Target, a stress-response A/B barrel domain-containing protein from Rhodospirillales: MAKINHVVLFGWTAEATEHQKQACAEALAGLKAIIPGLLAYSGGDQNSPEAPGQGIDFGFVMTFTDAAARDAYLPHPDHQRVIREFIAPILRQVQVFDYALTD

Starting binder, a 118-residue nanobody: EVQLVESGGGLVQPGGSLRLSCTASGMNAWGFEIGWYRQAPGNQRELAATIYSDGVTDYADSVKGRFTISRDKNTVYLQMNSLKPEDTAVYYCHLRVVYLGEPVKEYWGQGTQVTVSS

Backbone model:
């Protein structure tokens, strides 16, 4: 069973405050302690010099033990709570890109 | 294309009940929330009730215990019980929807009048 990287990129609304962004980042990072099969989390603010005009402000990578763990995460109540309480209020757009690790 | 078709509303005596409905296309998305906002004369539009794509509901304090929001496929219902004169307002169906790779989109219904008077 191959590990899965779940990559998500967010653009925030212009009205999003620094407090809201920080709370969202912390809530996402906190999922590692809760979600079964979530092996690793890395997230941070956009800082690429190639990114101006793309409207992508924050991104993360989650590594799951396998596709089944990733699939169970998507509907997981704590994931949905983070979406509802922390992401949705400041969300302008979202992109998702998942891939399997061959190592 | 998203379309909102809403119905319900009308005149009712205090203590009465009404049921609003809103049928929405486009709810096959990464995420959505759909519900009802209301606007009384002289006031700003305020949230009354919402339901999220995962089925969780949220209510304004002023309607908790009296209003119930529910969803059946693409139709969202607002059951309004124990109505008070303070509930008199125009009620608007509101959809906030997220598709991957697109900016968040919002849609509003035309509004339906609810009048509670003795």
């Amino acid at each position: 069973m191959a590990k899965i990287n779940h990559v998500v990129l967010f653009g925030w609304t212009a009205e999003a405050t620094e407090h809201q962004k920080q709370a969202c980042a912390e809530a996402l990072a906190g999922l590692k302690a809760i979600i079964p099969g979530l092996l690793a989390y890395s997230g941070g603010d956009q800082n690429s010099p190639e990114a101006p005009g793309q409207g992508i402000d924050f991104g993360f990578v989650m590594t799951f033990t396998d596709a089944a763990a990733r699939d169970a995460y998507l509907p997981h109540p704590d994931h949905q709570r983070v979406i509802r309480e922390f992401i949705a209020p400041i969300l302008r757009q979202v992109q998702v890109f998942d891939y399997a690790l061959t190592d | 294309e998203v379309q909102l078709v809403e119905s319900g509303g009308g005149l009712v005596q205090p203590g009465g009940s009404l049921r609003l409905s809103c049928t929405a296309s486009g709810m096959n998305a990464w995420g959505f929330e759909i519900g009802w906002y209301r606007q009384a004369p002289g006031n700003q539009r305020e949230l009354a009730a919402t339901i999220y794509s995962d089925g969780v509901t949220d209510y304004a304090d002023s309607v908790k215990g009296r209003f119930t929001i529910s969803r059946d496929k693409n139709t969202v219902y607002l059951q309004m019980n124990s109505l008070k004169p303070e509930d008199t307002a125009v009620y608007y169906c509101h959809l906030r929807v997220v598709y991957l790779g697109e900016p968040v989109k919002e849609y509003w219904g035309q509004g339906t009048q609810v009048t509670v008077s003795s």

The site combined a helical stretch of the target from Gln80 to Ile87, a loop carrying Ala88 and Leu91, and a strand from Arg92 to Val96. The nanobody, numbered sequentially here, laid CDR3 along the strand and faced the helix with CDR2, while its CDR1 residue Trp30 bridged target Ile83 and Val94.

All structures and outcomes here were computed, and none was measured. Each step changed the template, meaning the best design up to that point.

## Step 1: Positions 56 and 100

After Val56→Pro and Leu100→Val, the binder showed a large predicted loss in affinity relative to the template. In CDR2, Val56 had rested against target Arg84, and in CDR3, Leu100 had covered target Val94 and Val96. The variant could not be placed reliably. Proline may have distorted its loop, or valine fallen short of the strand.

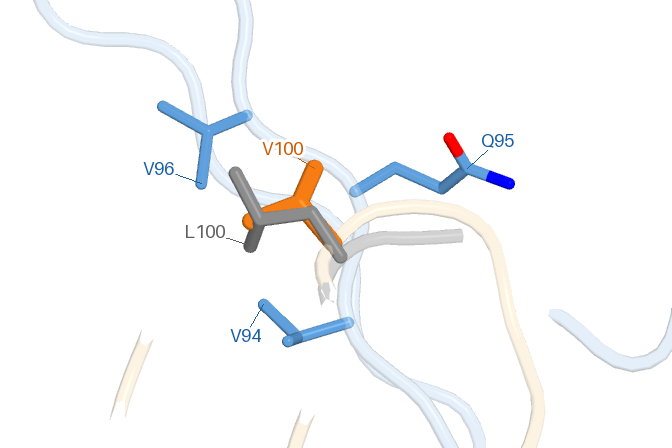
Leu100→Val beside target Val94, Gln95 and Val96, with the old side chain gray, the new one orange and target residues blue. The close-ups each come from a single predicted structure, whose polar contacts are dashed; the text follows the consensus of the predictions, so the two can differ.

## Step 2: Positions 98 and 104

Following Val98→Ile and Val104→Asp, the target was predicted to be bound far worse. Both CDR3 valines had touched target Leu91, and Val104 had also packed against target Arg92 and hydrogen-bonded to it, backbone to backbone. No dependable pose emerged. A charge beside leucine seemed the likelier cause, although the changes were not separated.

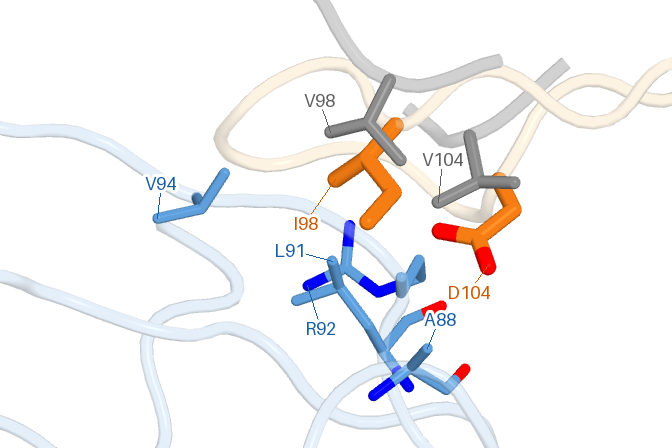
Val98→Ile and Val104→Asp, overlaid on the template's pose, near target Ala88, Leu91, Arg92 and Val94.

## Step 3: Positions 32 and 98

Relative to the template, Phe32→Tyr and Val98→Ile made the modelled interaction stronger. Ile98 met target Leu91 as valine had, and CDR1 position 32 made no lasting target contact with either ring, so the contacts left the gain unexplained. Both changes entered the template. Isoleucine's acceptance here cast further suspicion on the previous step's aspartate.

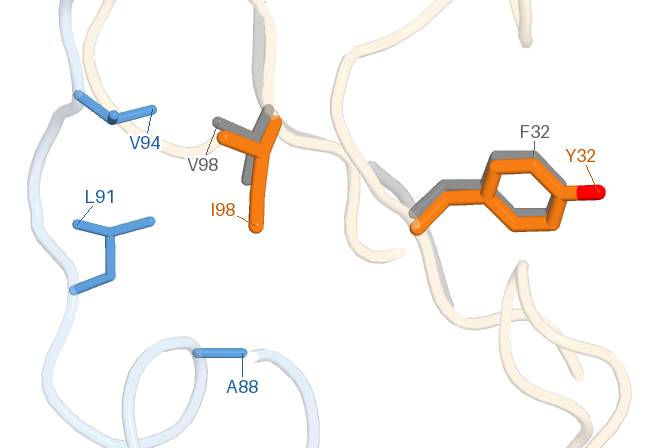
Val98→Ile and Phe32→Tyr, shown with target Ala88, Leu91 and Val94.

## Step 4: Position 52

Tyr52→Phe moved predicted binding upward. The CDR2 tyrosine had lain against target Arg84 alone, whereas phenylalanine also reached Ile83 and Ala88. Losing the hydroxyl probably let the ring settle closer to those nonpolar side chains. Phe52 was carried forward.

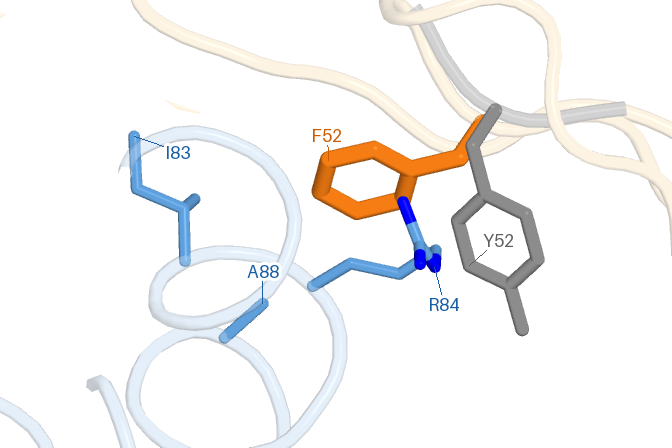
Tyr52→Phe beside target Ile83, Arg84 and Ala88.

## Step 5: Position 101

With Gly101→Val, computed affinity fell steeply. This CDR3 position kept its backbone hydrogen bond to target Val94, but the binder's neighbouring Leu100 lost target Val96. Glycine allows backbone angles that valine resists, so the loop may have been strained.

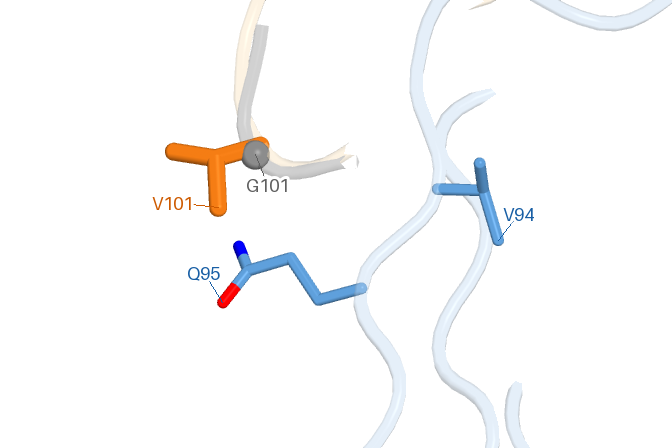
Gly101→Val beside target Val94 and Gln95.

## Step 6: Position 100

After Leu100→Phe, the binder was predicted to lose much of its affinity. Leucine had spanned target Val94 and Val96, but the ring held only Val96. The binder's Trp30 picked up target Phe10 and Leu91 without compensating. A flat ring apparently fitted the two valines less well.

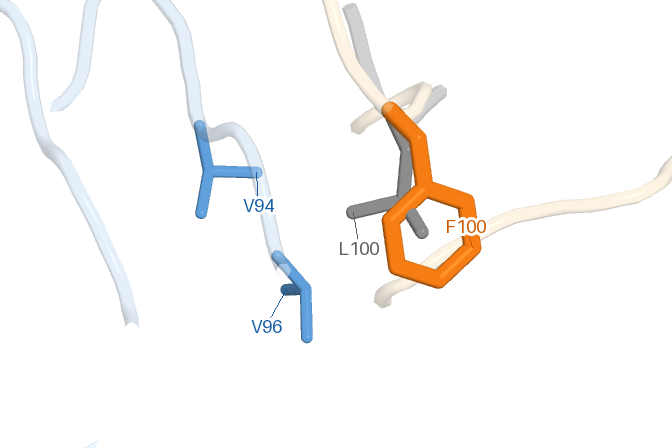
Leu100→Phe beside target Val94 and Val96.

## Step 7: Positions 54 and 103

Following Asp54→Gly and Pro103→Ser, the target was expected to be bound much less well. In CDR2, Asp54 had touched target Gln80 and formed a salt bridge with Arg84, while Pro103 in CDR3 had only grazed target Arg92 and Gln93. The variant's placement was uncertain, perhaps through the missing charge, looser loops, or both.

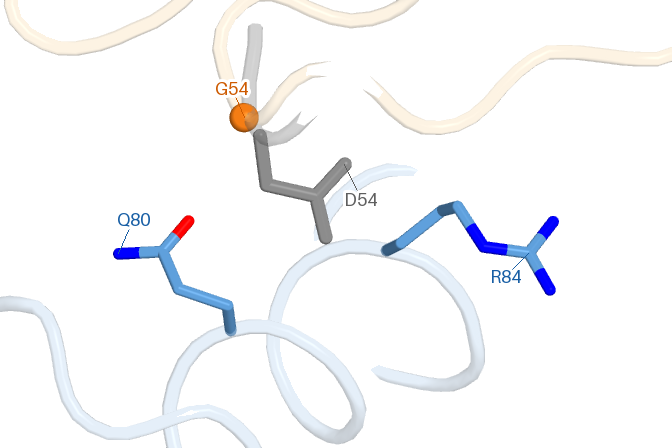
Asp54→Gly beside target Gln80 and Arg84.

## Step 8: Position 98

Relative to the template, Ile98→Ser made the predicted interaction far weaker. Isoleucine had packed against target Leu91, and with serine no convincing pose remained. A small polar side chain presumably could not cover that hydrophobic surface.

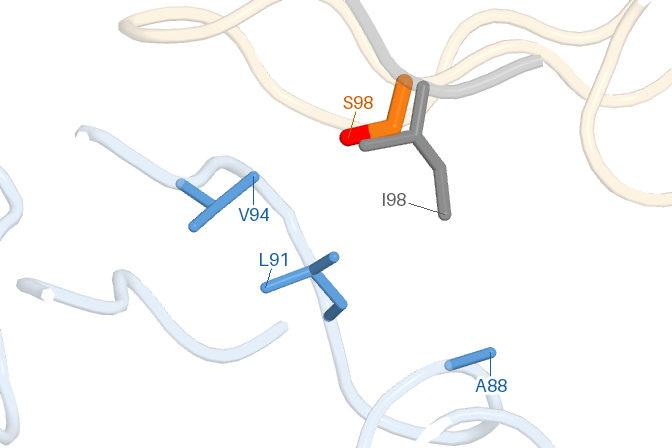
Ile98→Ser, overlaid on the template's pose, near target Ala88, Leu91 and Val94.

## Step 9: Position 101

Gly101→Ser sent modelled binding sharply downward. The backbone bond to target Val94 survived, and the binder's Ile98 even gained target Ala88, so the contacts did not explain the drop. That such a small side chain was costly suggested a need for glycine's backbone freedom.

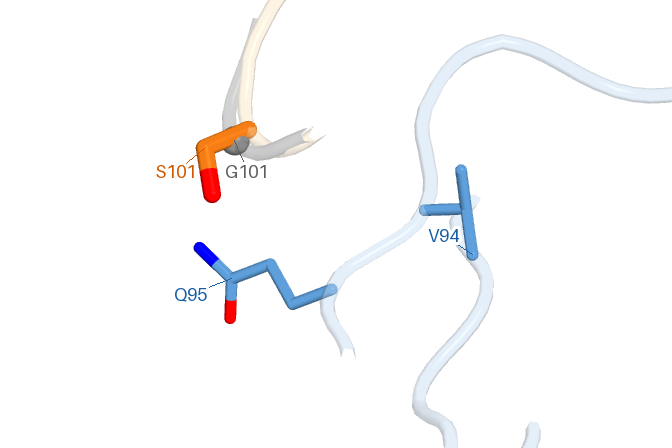
Gly101→Ser beside target Val94 and Gln95.

## Step 10: Position 31

With Gly31→Phe, computed affinity rose. This CDR1 glycine had made no steady target contact, but the ring lay against target Ile83, Arg84 and Ala88. The binder's Phe52 gave up Ile83 and Ala88 while keeping Arg84, and its Ile98 gained target Ala88. The two rings probably covered the helix better than one. Phe31 joined the template.

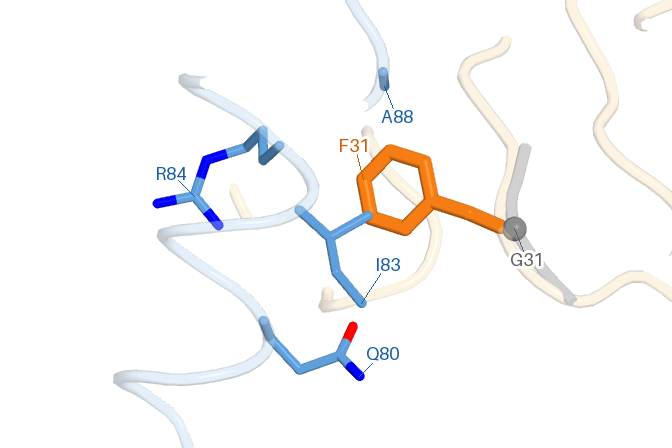
Gly31→Phe beside target Gln80, Ile83, Arg84 and Ala88.

## Step 11: Position 52

After Phe52→Glu, the binder showed a large loss in predicted affinity. Glutamate still touched target Arg84 but formed no salt bridge. Target Leu91 lost the binder's Val104 and gained its Trp30. This position seemed to need a broad face against the arginine more than an opposite charge.

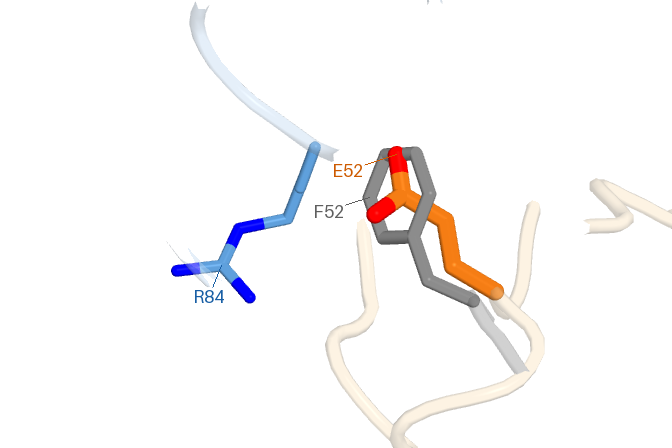
Phe52→Glu beside target Arg84.

## Step 12: Position 98

Following Ile98→Val, the target was predicted to be bound about as well as by the template. Valine kept target Leu91 and let go of Ala88, suggesting that Leu91 was the contact that mattered. The template retained isoleucine.

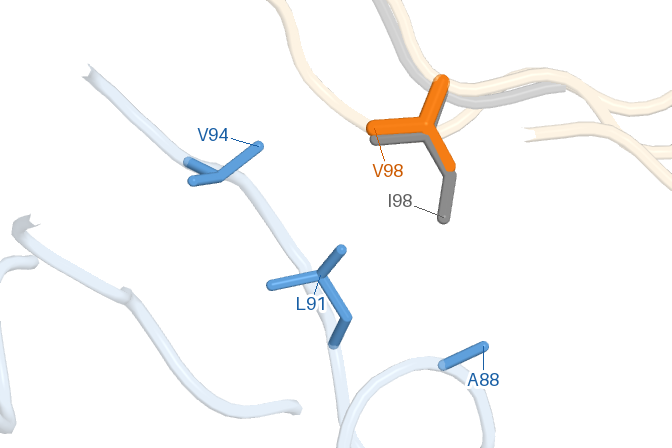
Ile98→Val beside target Ala88, Leu91 and Val94.

## Step 13: Position 54

Relative to the template, Asp54→Thr made the computed interaction much weaker. Threonine preserved the contact with target Gln80 but lost the salt bridge to Arg84. This single change pointed to the negative charge as aspartate's main contribution.

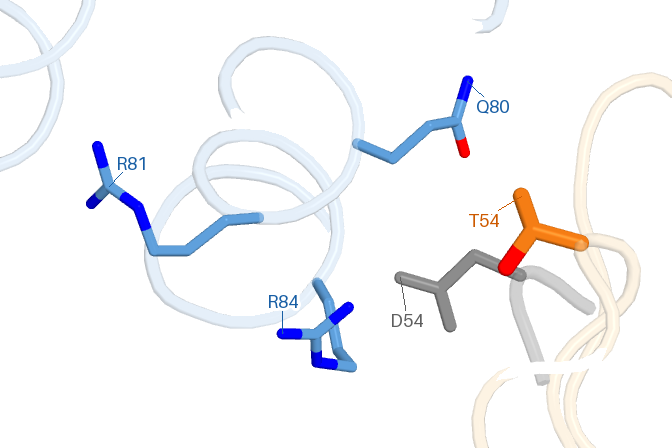
Asp54→Thr beside target Gln80, Arg81 and Arg84.

## Step 14: Positions 52 and 100

Phe52→Ala with Leu100→Tyr drove predicted binding far downward. Alanine scarcely reached target Arg84, and tyrosine, like phenylalanine earlier, held target Val96 but lost Val94. The binder's Trp30 gained target Ile87. Either change could have caused the decline.

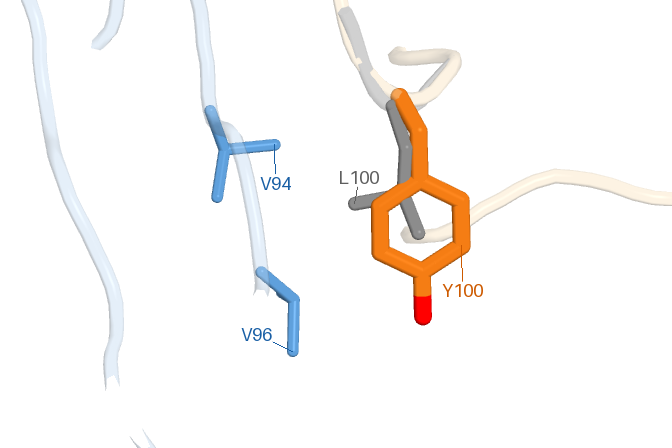
Leu100→Tyr beside target Val94 and Val96.

## Step 15: Position 101

With Gly101→Leu, modelled affinity fell, though less than with valine or serine. Leucine kept the backbone bond to target Val94 and added packing against Gln95, which may have partly repaid the cost of replacing glycine.

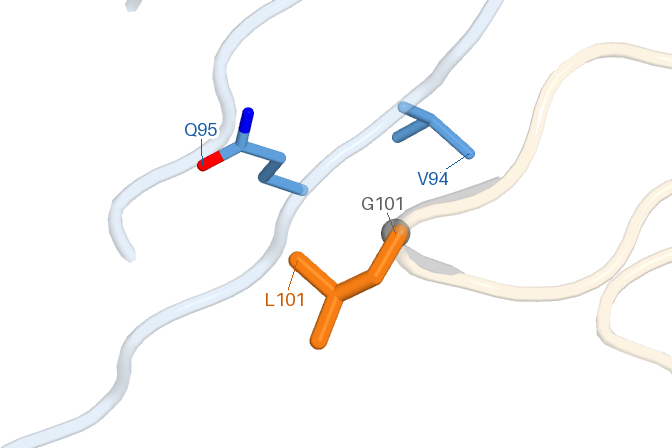
Gly101→Leu beside target Val94 and Gln95.

## Step 16: Positions 31 and 104

After Phe31→Tyr and Val104→Leu, the binder showed a predicted loss in affinity. Tyr31 kept target Ile83 and Ala88 but lost Arg84. Leu104 kept the backbone bond to target Arg92 but no longer packed against it or Leu91. The binder's Ile98 also lost target Ala88, while Trp30 gained target Leu91 and Asp54 added packing on target Arg84. Poorer fit at either changed position could have been responsible.

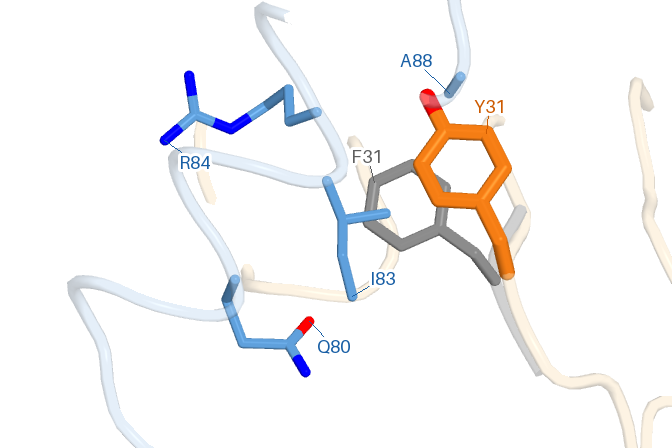
Phe31→Tyr beside target Gln80, Ile83, Arg84 and Ala88.

## What the target wanted

The best design came from step 10 and carried Gly31→Phe, Phe32→Tyr, Tyr52→Phe and Val98→Ile. It had a confidently modelled interface and was predicted to bind far better than the starting nanobody.

Its sequence: EVQLVESGGGLVQPGGSLRLSCTASGMNAWFYEIGWYRQAPGNQRELAATIFSDGVTDYADSVKGRFTISRDKNTVYLQMNSLKPEDTAVYYCHLRVIYLGEPVKEYWGQGTQVTVSS

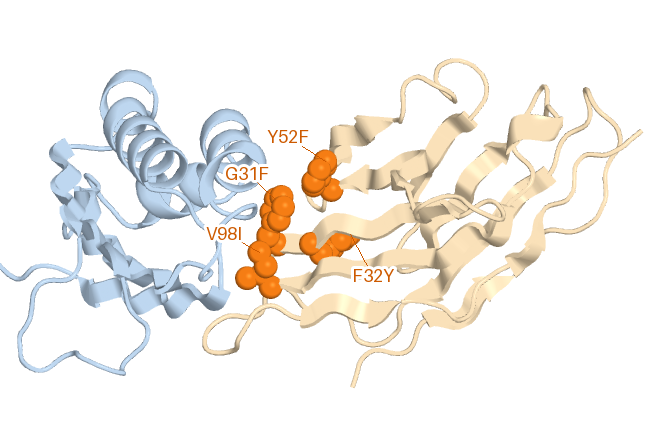
The whole final complex, with the target pale blue, the binder pale orange and side chains differing from the start as orange spheres.

Along the helix, the predictions favored phenylalanine at binder positions 31 and 52, together covering target Ile83, Arg84 and Ala88, with the binder's Asp54 supplying a salt bridge to Arg84. Along the loop and strand, they favored isoleucine or valine at binder position 98 against target Leu91, leucine at 100 across target Val94 and Val96, and glycine at 101.

The binder's Val56 and Val104 also carried the interface but were only changed in pairs, and its Trp30 and Arg96, the latter bonded to the backbone of target Ala88 and Leu91, were never varied. The predictions argued against polar or charged replacements at binder positions 52 and 98, losing the charge at 54, a ring at 100, and every side chain tried at 101.